Engineer: Which surface of the target, a DUF4911 domain-containing protein, does this nanobody cover?
The target sequence is: MWIRSQDKEVLTNGDIIYYCHKYGMYTEIRCGKAGISDDYDLVLAAYSTKEKALKVLDEIQKLIYDYQLGGVFQMPQDDEVEA
The starting nanobody is: EVQLVESGGGLVQAGDSLRLSCTASGRNLNILLHAWFRQAPGKEREFVSVIIEKLGFKDYADSVRGRFSISADSAKNTVYLQMNSLKPEDTAVYYCAVETRDYDPDIGRYIETLHWGQGTQVTVSS

This is the structural model for those sequences.
């Protein structure tokens, strides 16, 4: 499955997709590759809350479960996510 | 090594507007985000607003949403906070913050560090 970043400037099939909360301000979703230093991780999106970021990760998980791995997932904008 | 210069604070009446600015300077700046925080007397420092220009992302604390607007000029390493419809409750020292990504030779890795300005006083009288 391919993922396009929120700013649409990155398209990746990274191995590790995770969130991190930054400074009490917002949450990022990042993407890394197994065996590659996390210095090279990509920022895919920023969300105003942890709950929004987790909802987006749940949607990606559902696409994996539903065997929809041939498509491209567009990371939604913050205001497009309701959590 | 990162220096932040805030300006635009002052004393105003309720309902007035102010525009804060903050310019970052230093060698090899790799700024990832700009933010504003504030601290009222006797209170904890609280988040006001953030902008991540590369992602087109902005956010605001609920207490200022709809009244404050953040913007950035990356060519000048400057962030602005337009504060409209000011209330006495907005009285605080306003701090500029920037996140940079720098190589840390002690650990041999890049780290992200949040840098703080010295603050500018905003006072809103009724």
């Amino acid at each position: 499955m391919w993922i396009r970043s929120q700013d649409k400037e990155v398209l990746t099939n990274g191995d590790i997709i995770y969130y991190c909360h930054k400074y009490g301000m917002y949450t990022e979703i990042r993407c890394g590759k197994a065996g590659i230093s996390d210095d090279y991780d990509l920022v895919l999106a920023a969300y105003s809350t942890k709950e929004k970021a987790l909802k987006v990760l749940d949607e990606i998980q559902k696409l994996i479960y539903d065997y929809q791995l041939g498509g491209v997932f567009q990371m939604p904008q913050d205001d497009e996510v309701e959590a | 090594e990162v220096q932040l210069v805030e300006s635009g604070g002052g004393l105003v009446q309720a309902g007035d507007s102010l525009r804060l600015s903050c310019t970052a300077s230093g060698r090899n700046l790799n700024i990832l985000l700009h933010a504003w925080f504030r601290q009222a007397p006797g209170k904890e420092r609280e988040f006001v607003s953030v902008i991540i220009e590369k992602l087109g992302f902005k956010d605001y604390a609920d207490s200022v949403r709809g009244r404050f607007s953040i913007s950035a000029d990356s060519a000048k390493n400057t962030v602005y906070l337009q504060m409209n419809s000011l209330k006495p409750e907005d009285t605080a020292v306003y701090y500029c913050a920037v996140e940079t990504r720098d190589y840390d030779p002690d650990i041999g890795r890049y780290i992200e560090t949040l840098h703080w300005g010295q603050g500018t006083q905003v006072t809103v009288s009724s």

Analyst: It covers strands and loops bearing the target's Lys22, Tyr23, Met25, Tyr26 and Ala46, along with acidic patches at Asp7 and Glu9 and at Asp38 and Asp39. Numbering is sequential along each chain, not an antibody scheme. All structures and binding changes here are computed, not measured in the lab.

Engineer: Does A35M+R101H, in CDR1 and CDR3, outperform the starting parent sequence?

Analyst: No, it is predicted to underperform. Met35 adds the target's Tyr23 to alanine's contact with Met25, but the binder's Leu33 and Val50 lose Met25. The shorter His101 drops arginine's hydrogen bond to the target's Asp39 backbone. Either change could be responsible.

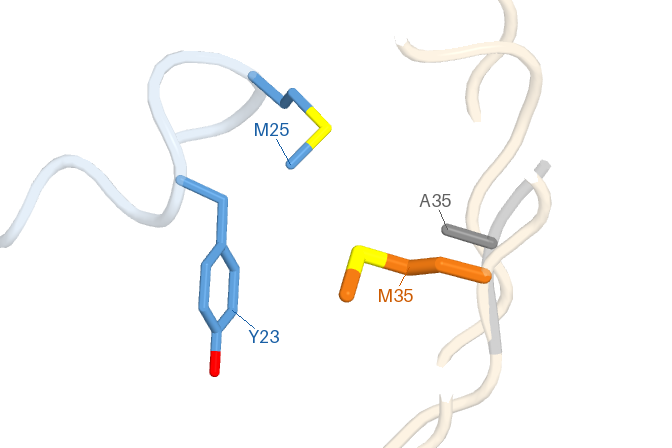
A35M beside the target's Tyr23 and Met25, with the old side chain gray, the new one orange and target residues blue. Throughout, dashed lines are the polar contacts of just the one model drawn; the description keeps to bonds found in a majority of the models.

Engineer: Does I52L+F57I, in CDR2, undermine what the parent sequence does well?

Analyst: Yes, severely, with no reliable complex predicted. In the parent, Ile52 rests on the target's Tyr26, while Phe57 spans Tyr26, Ala46, Tyr47, Ser48 and Asp78. Isoleucine probably cannot replace that broad ring, though I52L may contribute.

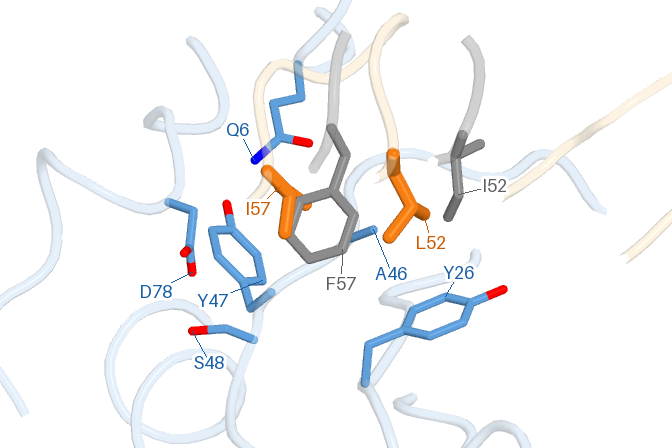
I52L+F57I near the target's Tyr26, Ala46, Tyr47, Ser48 and Asp78.

Engineer: True or false: E99D, in CDR3, binds about as well as the parent sequence.

Analyst: False; it is predicted to bind better and becomes the parent. Asp99 keeps glutamate's salt bridge to the target's Lys22 and its hydrogen bond and packing with Tyr23. The binder's Arg109 gains a hydrogen bond to the target's Ser37, and Tyr110 now meets the target's Tyr40. The shorter acid may let the loop settle more snugly.

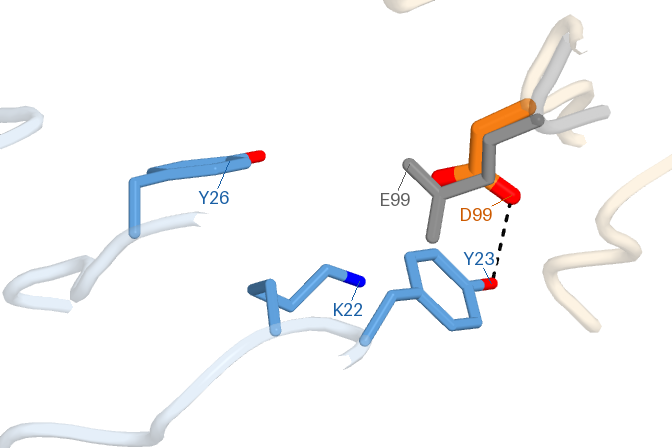
E99D with the target's Lys22, Tyr23 and Tyr26.

Engineer: Does Y110I+E112L, also in CDR3, make the binder stickier?

Analyst: No, it is predicted to be far less sticky, with no dependable binding arrangement. The parent's Tyr110 lies against the target's Asp39 and Tyr40, and Glu112 forms salt bridges with the target's Lys22 and Arg30. Leucine cannot pair with those charges, a plausible cost alongside the lost ring.

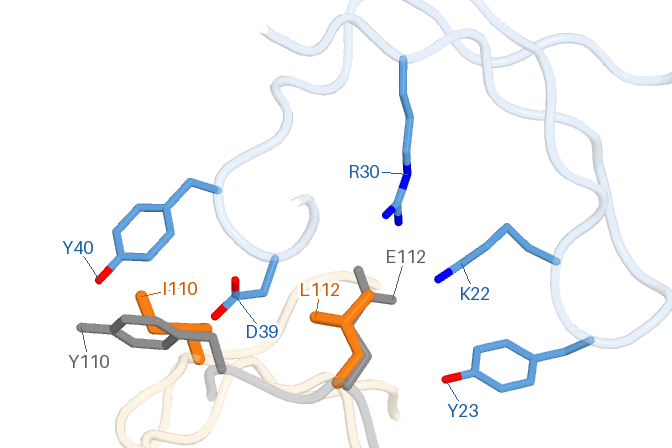
Y110I+E112L laid onto the parent's pose, near the target's Lys22, Arg30, Asp39 and Tyr40.

Engineer: Does L55Y, in CDR2, outperform the parent sequence?

Analyst: No, it falls far short in the prediction. Tyr55 keeps leucine's contacts with the target's Asp7 and Ala46 and adds Val43. However, the binder loses Asp99's salt bridge and the hydrogen bonds from Arg109 and Tyr110. The larger ring may disturb how CDR3 sits.

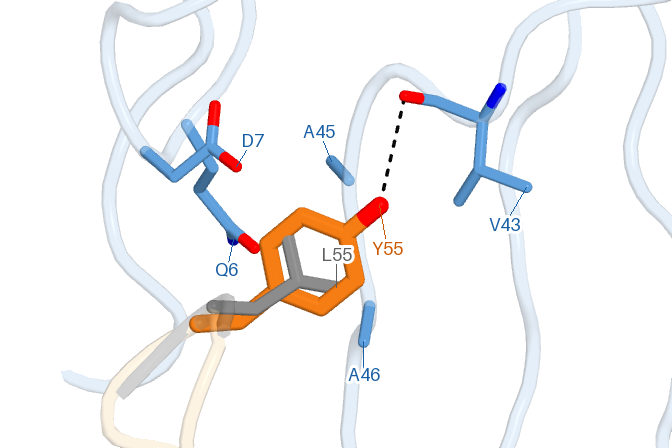
L55Y among the target's Asp7, Val43 and Ala46.

Engineer: Does R109K+Y110R, in CDR3, undermine the parent's binding?

Analyst: Yes, it is predicted to weaken it. Lys109 keeps the salt bridge to the target's Asp38 but loses the one to Asp39 and the hydrogen bond to Ser37. Arg110 hydrogen-bonds to Asp39 but gives up Tyr40. The binder's Arg101 also loses its hydrogen bond and sits near the target's like-charged Arg30. Positive charge alone seems insufficient here.

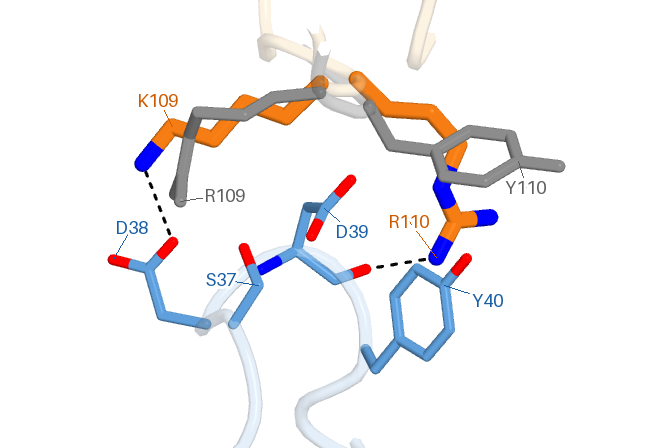
R109K+Y110R by the target's Ser37, Asp38, Asp39 and Tyr40.

Engineer: True or false: D59Q+Y110D, in CDR2 and CDR3, binds about as well as the parent.

Analyst: False; predicted binding is much worse. Gln59 hydrogen-bonds to the backbone of the target's Ser48, a residue Asp59 only grazes. But Asp110 loses nearly all of tyrosine's contact, and the binder's Arg109 lets go of the target's Ser37 and Asp38. Repulsion from the acidic patch is a likely contributor.

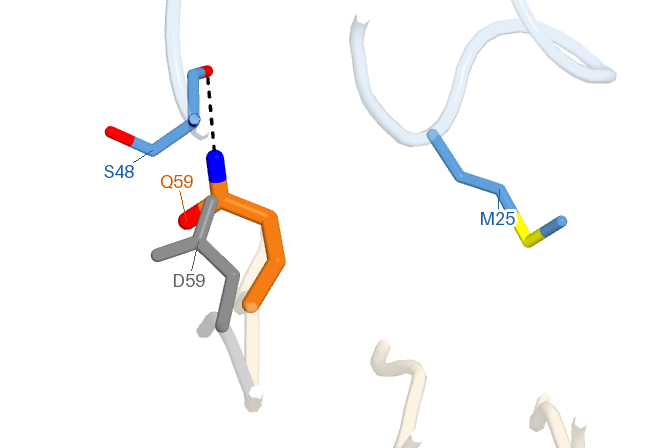
D59Q beside the target's Met25 and Ser48.

Engineer: Does L55I make the binder stickier?

Analyst: No, predicted binding drops sharply and no convincing complex forms. Isoleucine matches leucine in size but branches nearer the backbone, which may spoil the fit against the target's Asp7 and Ala46. Together with L55Y, this suggests that shape matters at this CDR2 position.

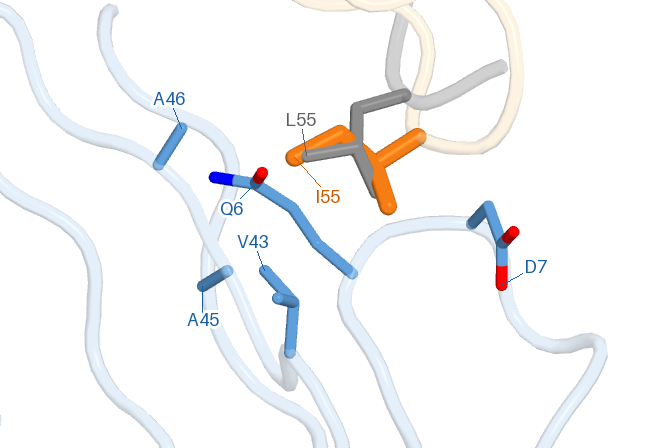
L55I near the target's Asp7, Val43 and Ala46.

Engineer: Does V50T+R109I, in CDR2 and CDR3, outperform the parent sequence?

Analyst: No, it is predicted to do far worse, and its placement is uncertain. Threonine puts a hydroxyl where Val50 makes nonpolar contact with the target's Met25. Isoleucine cannot make Arg109's bonds to the target's Ser37, Asp38 and Asp39. Both could hurt.

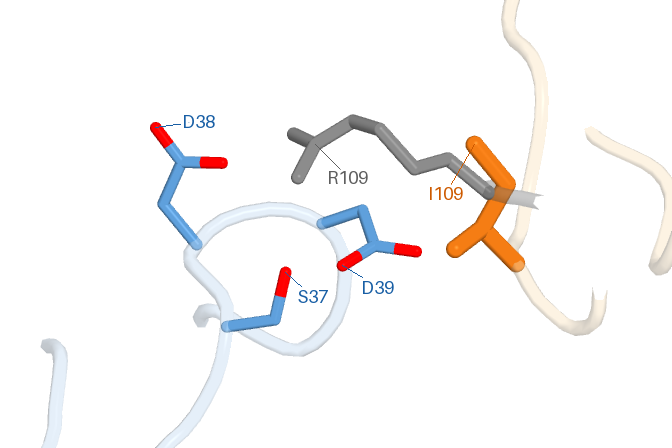
R109I laid onto the parent's pose, facing the target's Ser37, Asp38 and Asp39.

Engineer: Does D59Y+L114F, in CDR2 and CDR3, undermine the parent's binding?

Analyst: Yes, heavily; the prediction finds no trustworthy pose. The parent's Asp59 only brushes the target's Met25 and Ser48, while Leu114 sits against Tyr23. The new rings may crowd these spots, but the contacts do not establish a cause.

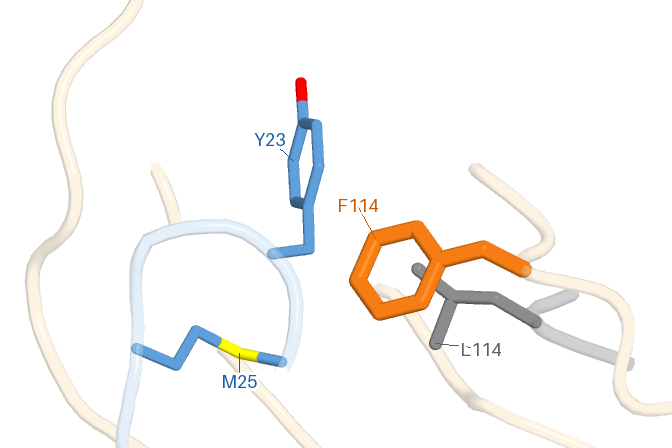
L114F next to the target's Tyr23 and Met25.

Engineer: True or false: L33S, in CDR1, binds about as well as the parent.

Analyst: False; predicted binding improves, so Ser33 joins Asp99 in the parent. Leucine leans on the target's Met25 and Tyr26, whereas serine leaves Met25 and adds a hydrogen bond to Tyr26. The binder's Glu112 gains a backbone hydrogen bond to the target's Tyr23, though Tyr110 loses Tyr40. A small hydroxyl seems to suit the polar tip of Tyr26.

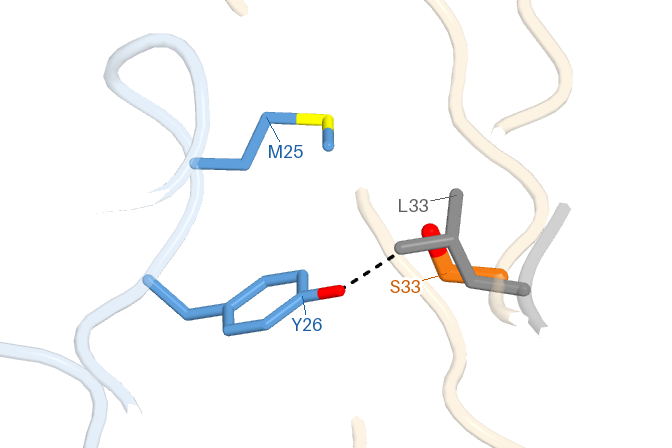
L33S with the target's Met25 and Tyr26.

Engineer: Does V50L+E112G, in CDR2 and CDR3, make the binder stickier?

Analyst: No, it is expected to be much less sticky, with no settled pose. Leucine adds bulk where Val50 meets the target's Met25 and Tyr26. Glycine removes the acid that pairs with the target's Lys22 and Arg30 and may loosen the loop. Their effects cannot be separated.

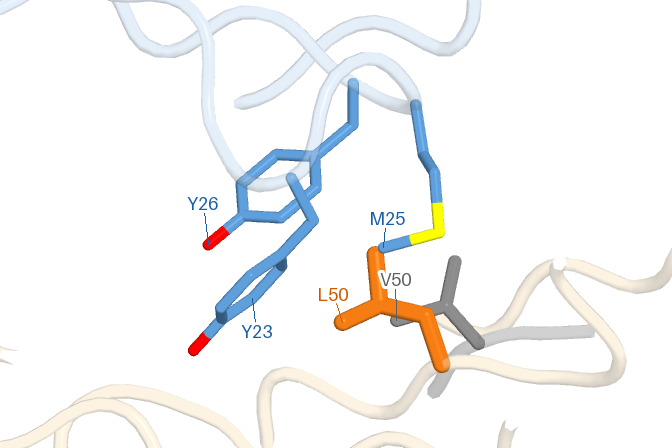
V50L near the target's Tyr23, Met25 and Tyr26.

Engineer: Does E112Y+T113Y, in CDR3, outperform the parent sequence?

Analyst: No, it trails badly in the prediction and has no reliable placement. Tyr112 cannot form glutamate's salt bridges, and Tyr113 puts a large ring where threonine hardly meets the target's Tyr23. Losing the acid is again a suspect, though a second substitution again accompanies it.

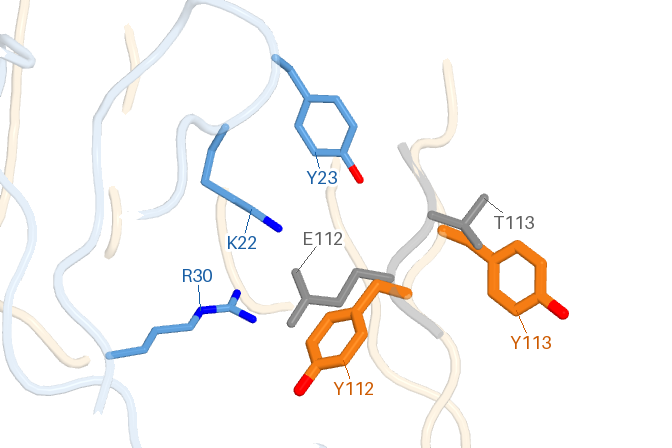
E112Y+T113Y laid onto the parent's pose, by the target's Lys22, Tyr23 and Arg30.

Engineer: Does F57H+R101F, in CDR2 and CDR3, undermine the parent's binding?

Analyst: Yes, greatly, and no credible complex is predicted. Histidine is smaller and more polar than Phe57, so it may cover the patch around the target's Tyr26 and Ala46 poorly. Phe101 has no side-chain donor to replace arginine's hydrogen bond to the target's Asp39 backbone.

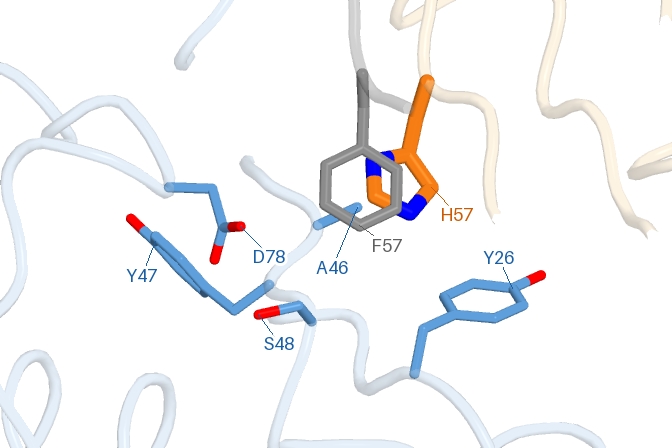
F57H near the target's Tyr26, Ala46, Tyr47, Ser48 and Asp78.

Engineer: True or false: D99R+T113V, in CDR3, binds about as well as the parent.

Analyst: False; it is predicted to bind worse. Arg99 gains a salt bridge to the target's Glu28 and a hydrogen bond to Tyr26, but trades aspartate's bonds with Lys22 and Tyr23 for a place near the positive Lys22 and Arg30. Val113 makes no lasting contact. Repulsion may outweigh the gains.

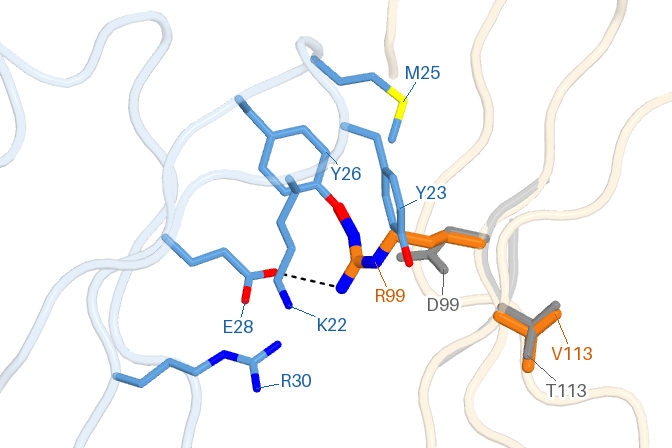
D99R+T113V around the target's Lys22, Tyr23, Tyr26, Glu28 and Arg30.

Engineer: Does V50K, in CDR2, make the binder stickier?

Analyst: No, far less sticky by prediction. The binder shifts, and Lys50 keeps valine's contact with the target's Met25 but loses Tyr26. The binder's Ser33 swaps its hydrogen bond to Tyr26 for one to the Met25 backbone, and framework Phe47 leaves Met25. A long, charged side chain appears to fit this nonpolar spot poorly.

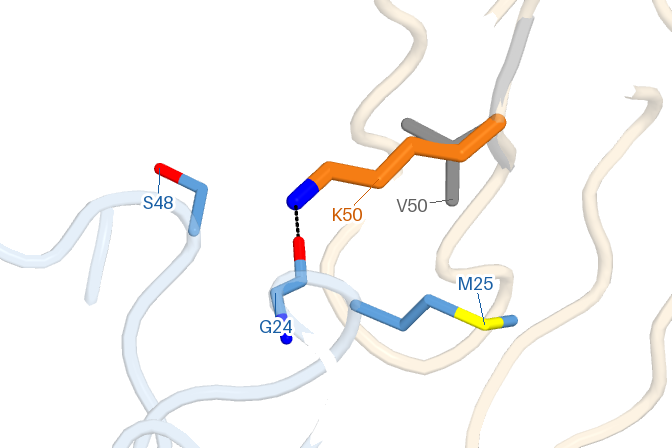
V50K with the old binder laid onto the new pose, near the target's Gly24, Met25 and Ser48.

Engineer: Does S33Q+F57V, in CDR1 and CDR2, outperform the parent sequence?

Analyst: No, it is predicted to be far weaker, with no well-defined complex. Glutamine may be too long to reproduce serine's hydrogen bond to the target's Tyr26, and valine offers much less surface than Phe57. Each replacement of that ring has fared badly, but always with another substitution present.

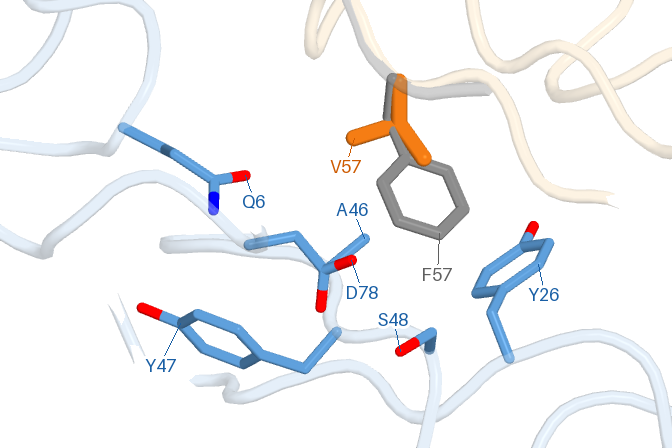
F57V laid onto the parent's pose, near the target's Tyr26, Ala46, Tyr47, Ser48 and Asp78.

Engineer: Does H34Q+R101K, in CDR1 and CDR3, undermine the parent's binding?

Analyst: No, it is predicted to build on it, and both substitutions carry forward. Neither histidine nor glutamine at 34 touches the target steadily. Lys101 preserves arginine's hydrogen bond to the target's Asp39 backbone, and the binder's Tyr110 regains the target's Tyr40. These small differences do not reveal which substitution helps.

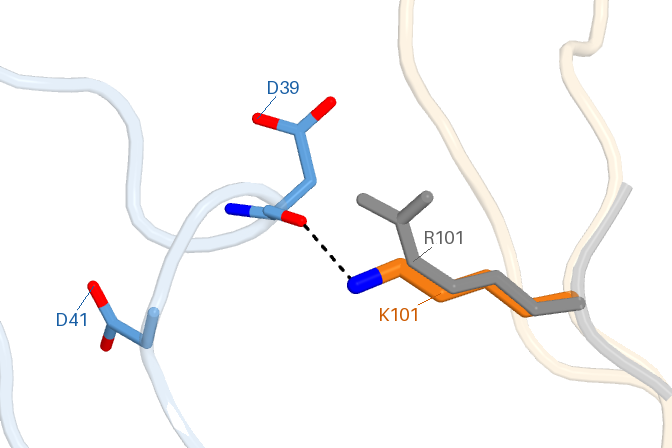
R101K beside the target's Asp39 and Asp41.

Engineer: True or false: E112R, in CDR3, binds about as well as the parent.

Analyst: False; predicted binding is far worse, with no secure pose, so the parent stays. Arginine puts a positive charge where glutamate pairs with the target's Lys22 and Arg30. This lone substitution, alongside the leucine, glycine and tyrosine variants, suggests that the site needs an acid.

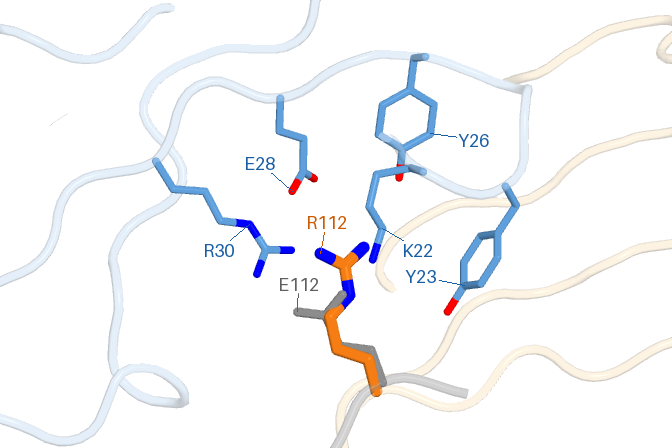
E112R laid onto the parent's pose, near the target's Lys22, Tyr23 and Arg30.

Engineer: Which design comes out best overall?

Analyst: L33S+H34Q+E99D+R101K, which is predicted to bind far better than the start, with a confidently modelled interface.
Its sequence is: EVQLVESGGGLVQAGDSLRLSCTASGRNLNILSQAWFRQAPGKEREFVSVIIEKLGFKDYADSVRGRFSISADSAKNTVYLQMNSLKPEDTAVYYCAVDTKDYDPDIGRYIETLHWGQGTQVTVSS

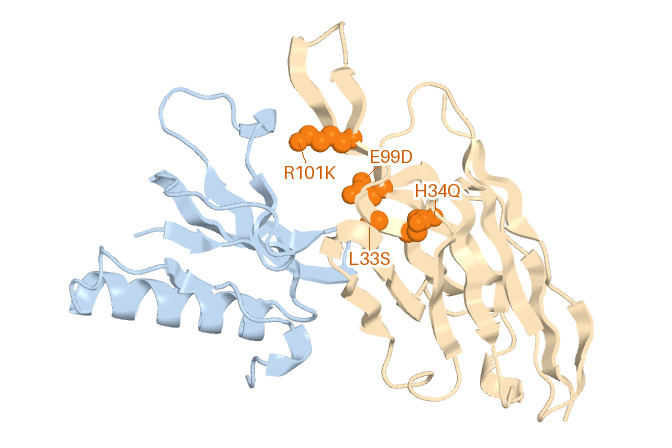
The whole final complex, with the target pale blue, the binder pale orange and side chains that differ from the start as orange spheres.

Engineer: What does this target want from a binder?

Analyst: The predictions favor nonpolar cover for the target's Met25 and Tyr26, supplied by the binder's Phe37, Phe47, Val50 and Ile52, with a small hydrogen-bonding Ser33 beside Tyr26. They favor the broad Phe57 and leucine's particular shape at 55 around the target's Ala46, with the binder's Leu114 against the target's Tyr23.

They also favor matched charges. The binder's Asp99 and Glu112 face the target's Lys22, with Glu112 also reaching Arg30, and the binder's Lys54 pairs with the target's Asp7 and Glu9. The target's stretch from Ser37 to Tyr40 takes arginine at 109, tyrosine at 110 and a long hydrogen-bond donor such as lysine at 101.

They argue against losing the acid at 112, placing lysine at 50 or reshaping Leu55. Less certainly, since the evidence comes from paired substitutions, they disfavor replacing Phe57 or putting a base at 99 or an acid at 110. A new contact tends not to pay when existing salt bridges and hydrogen bonds are lost with it.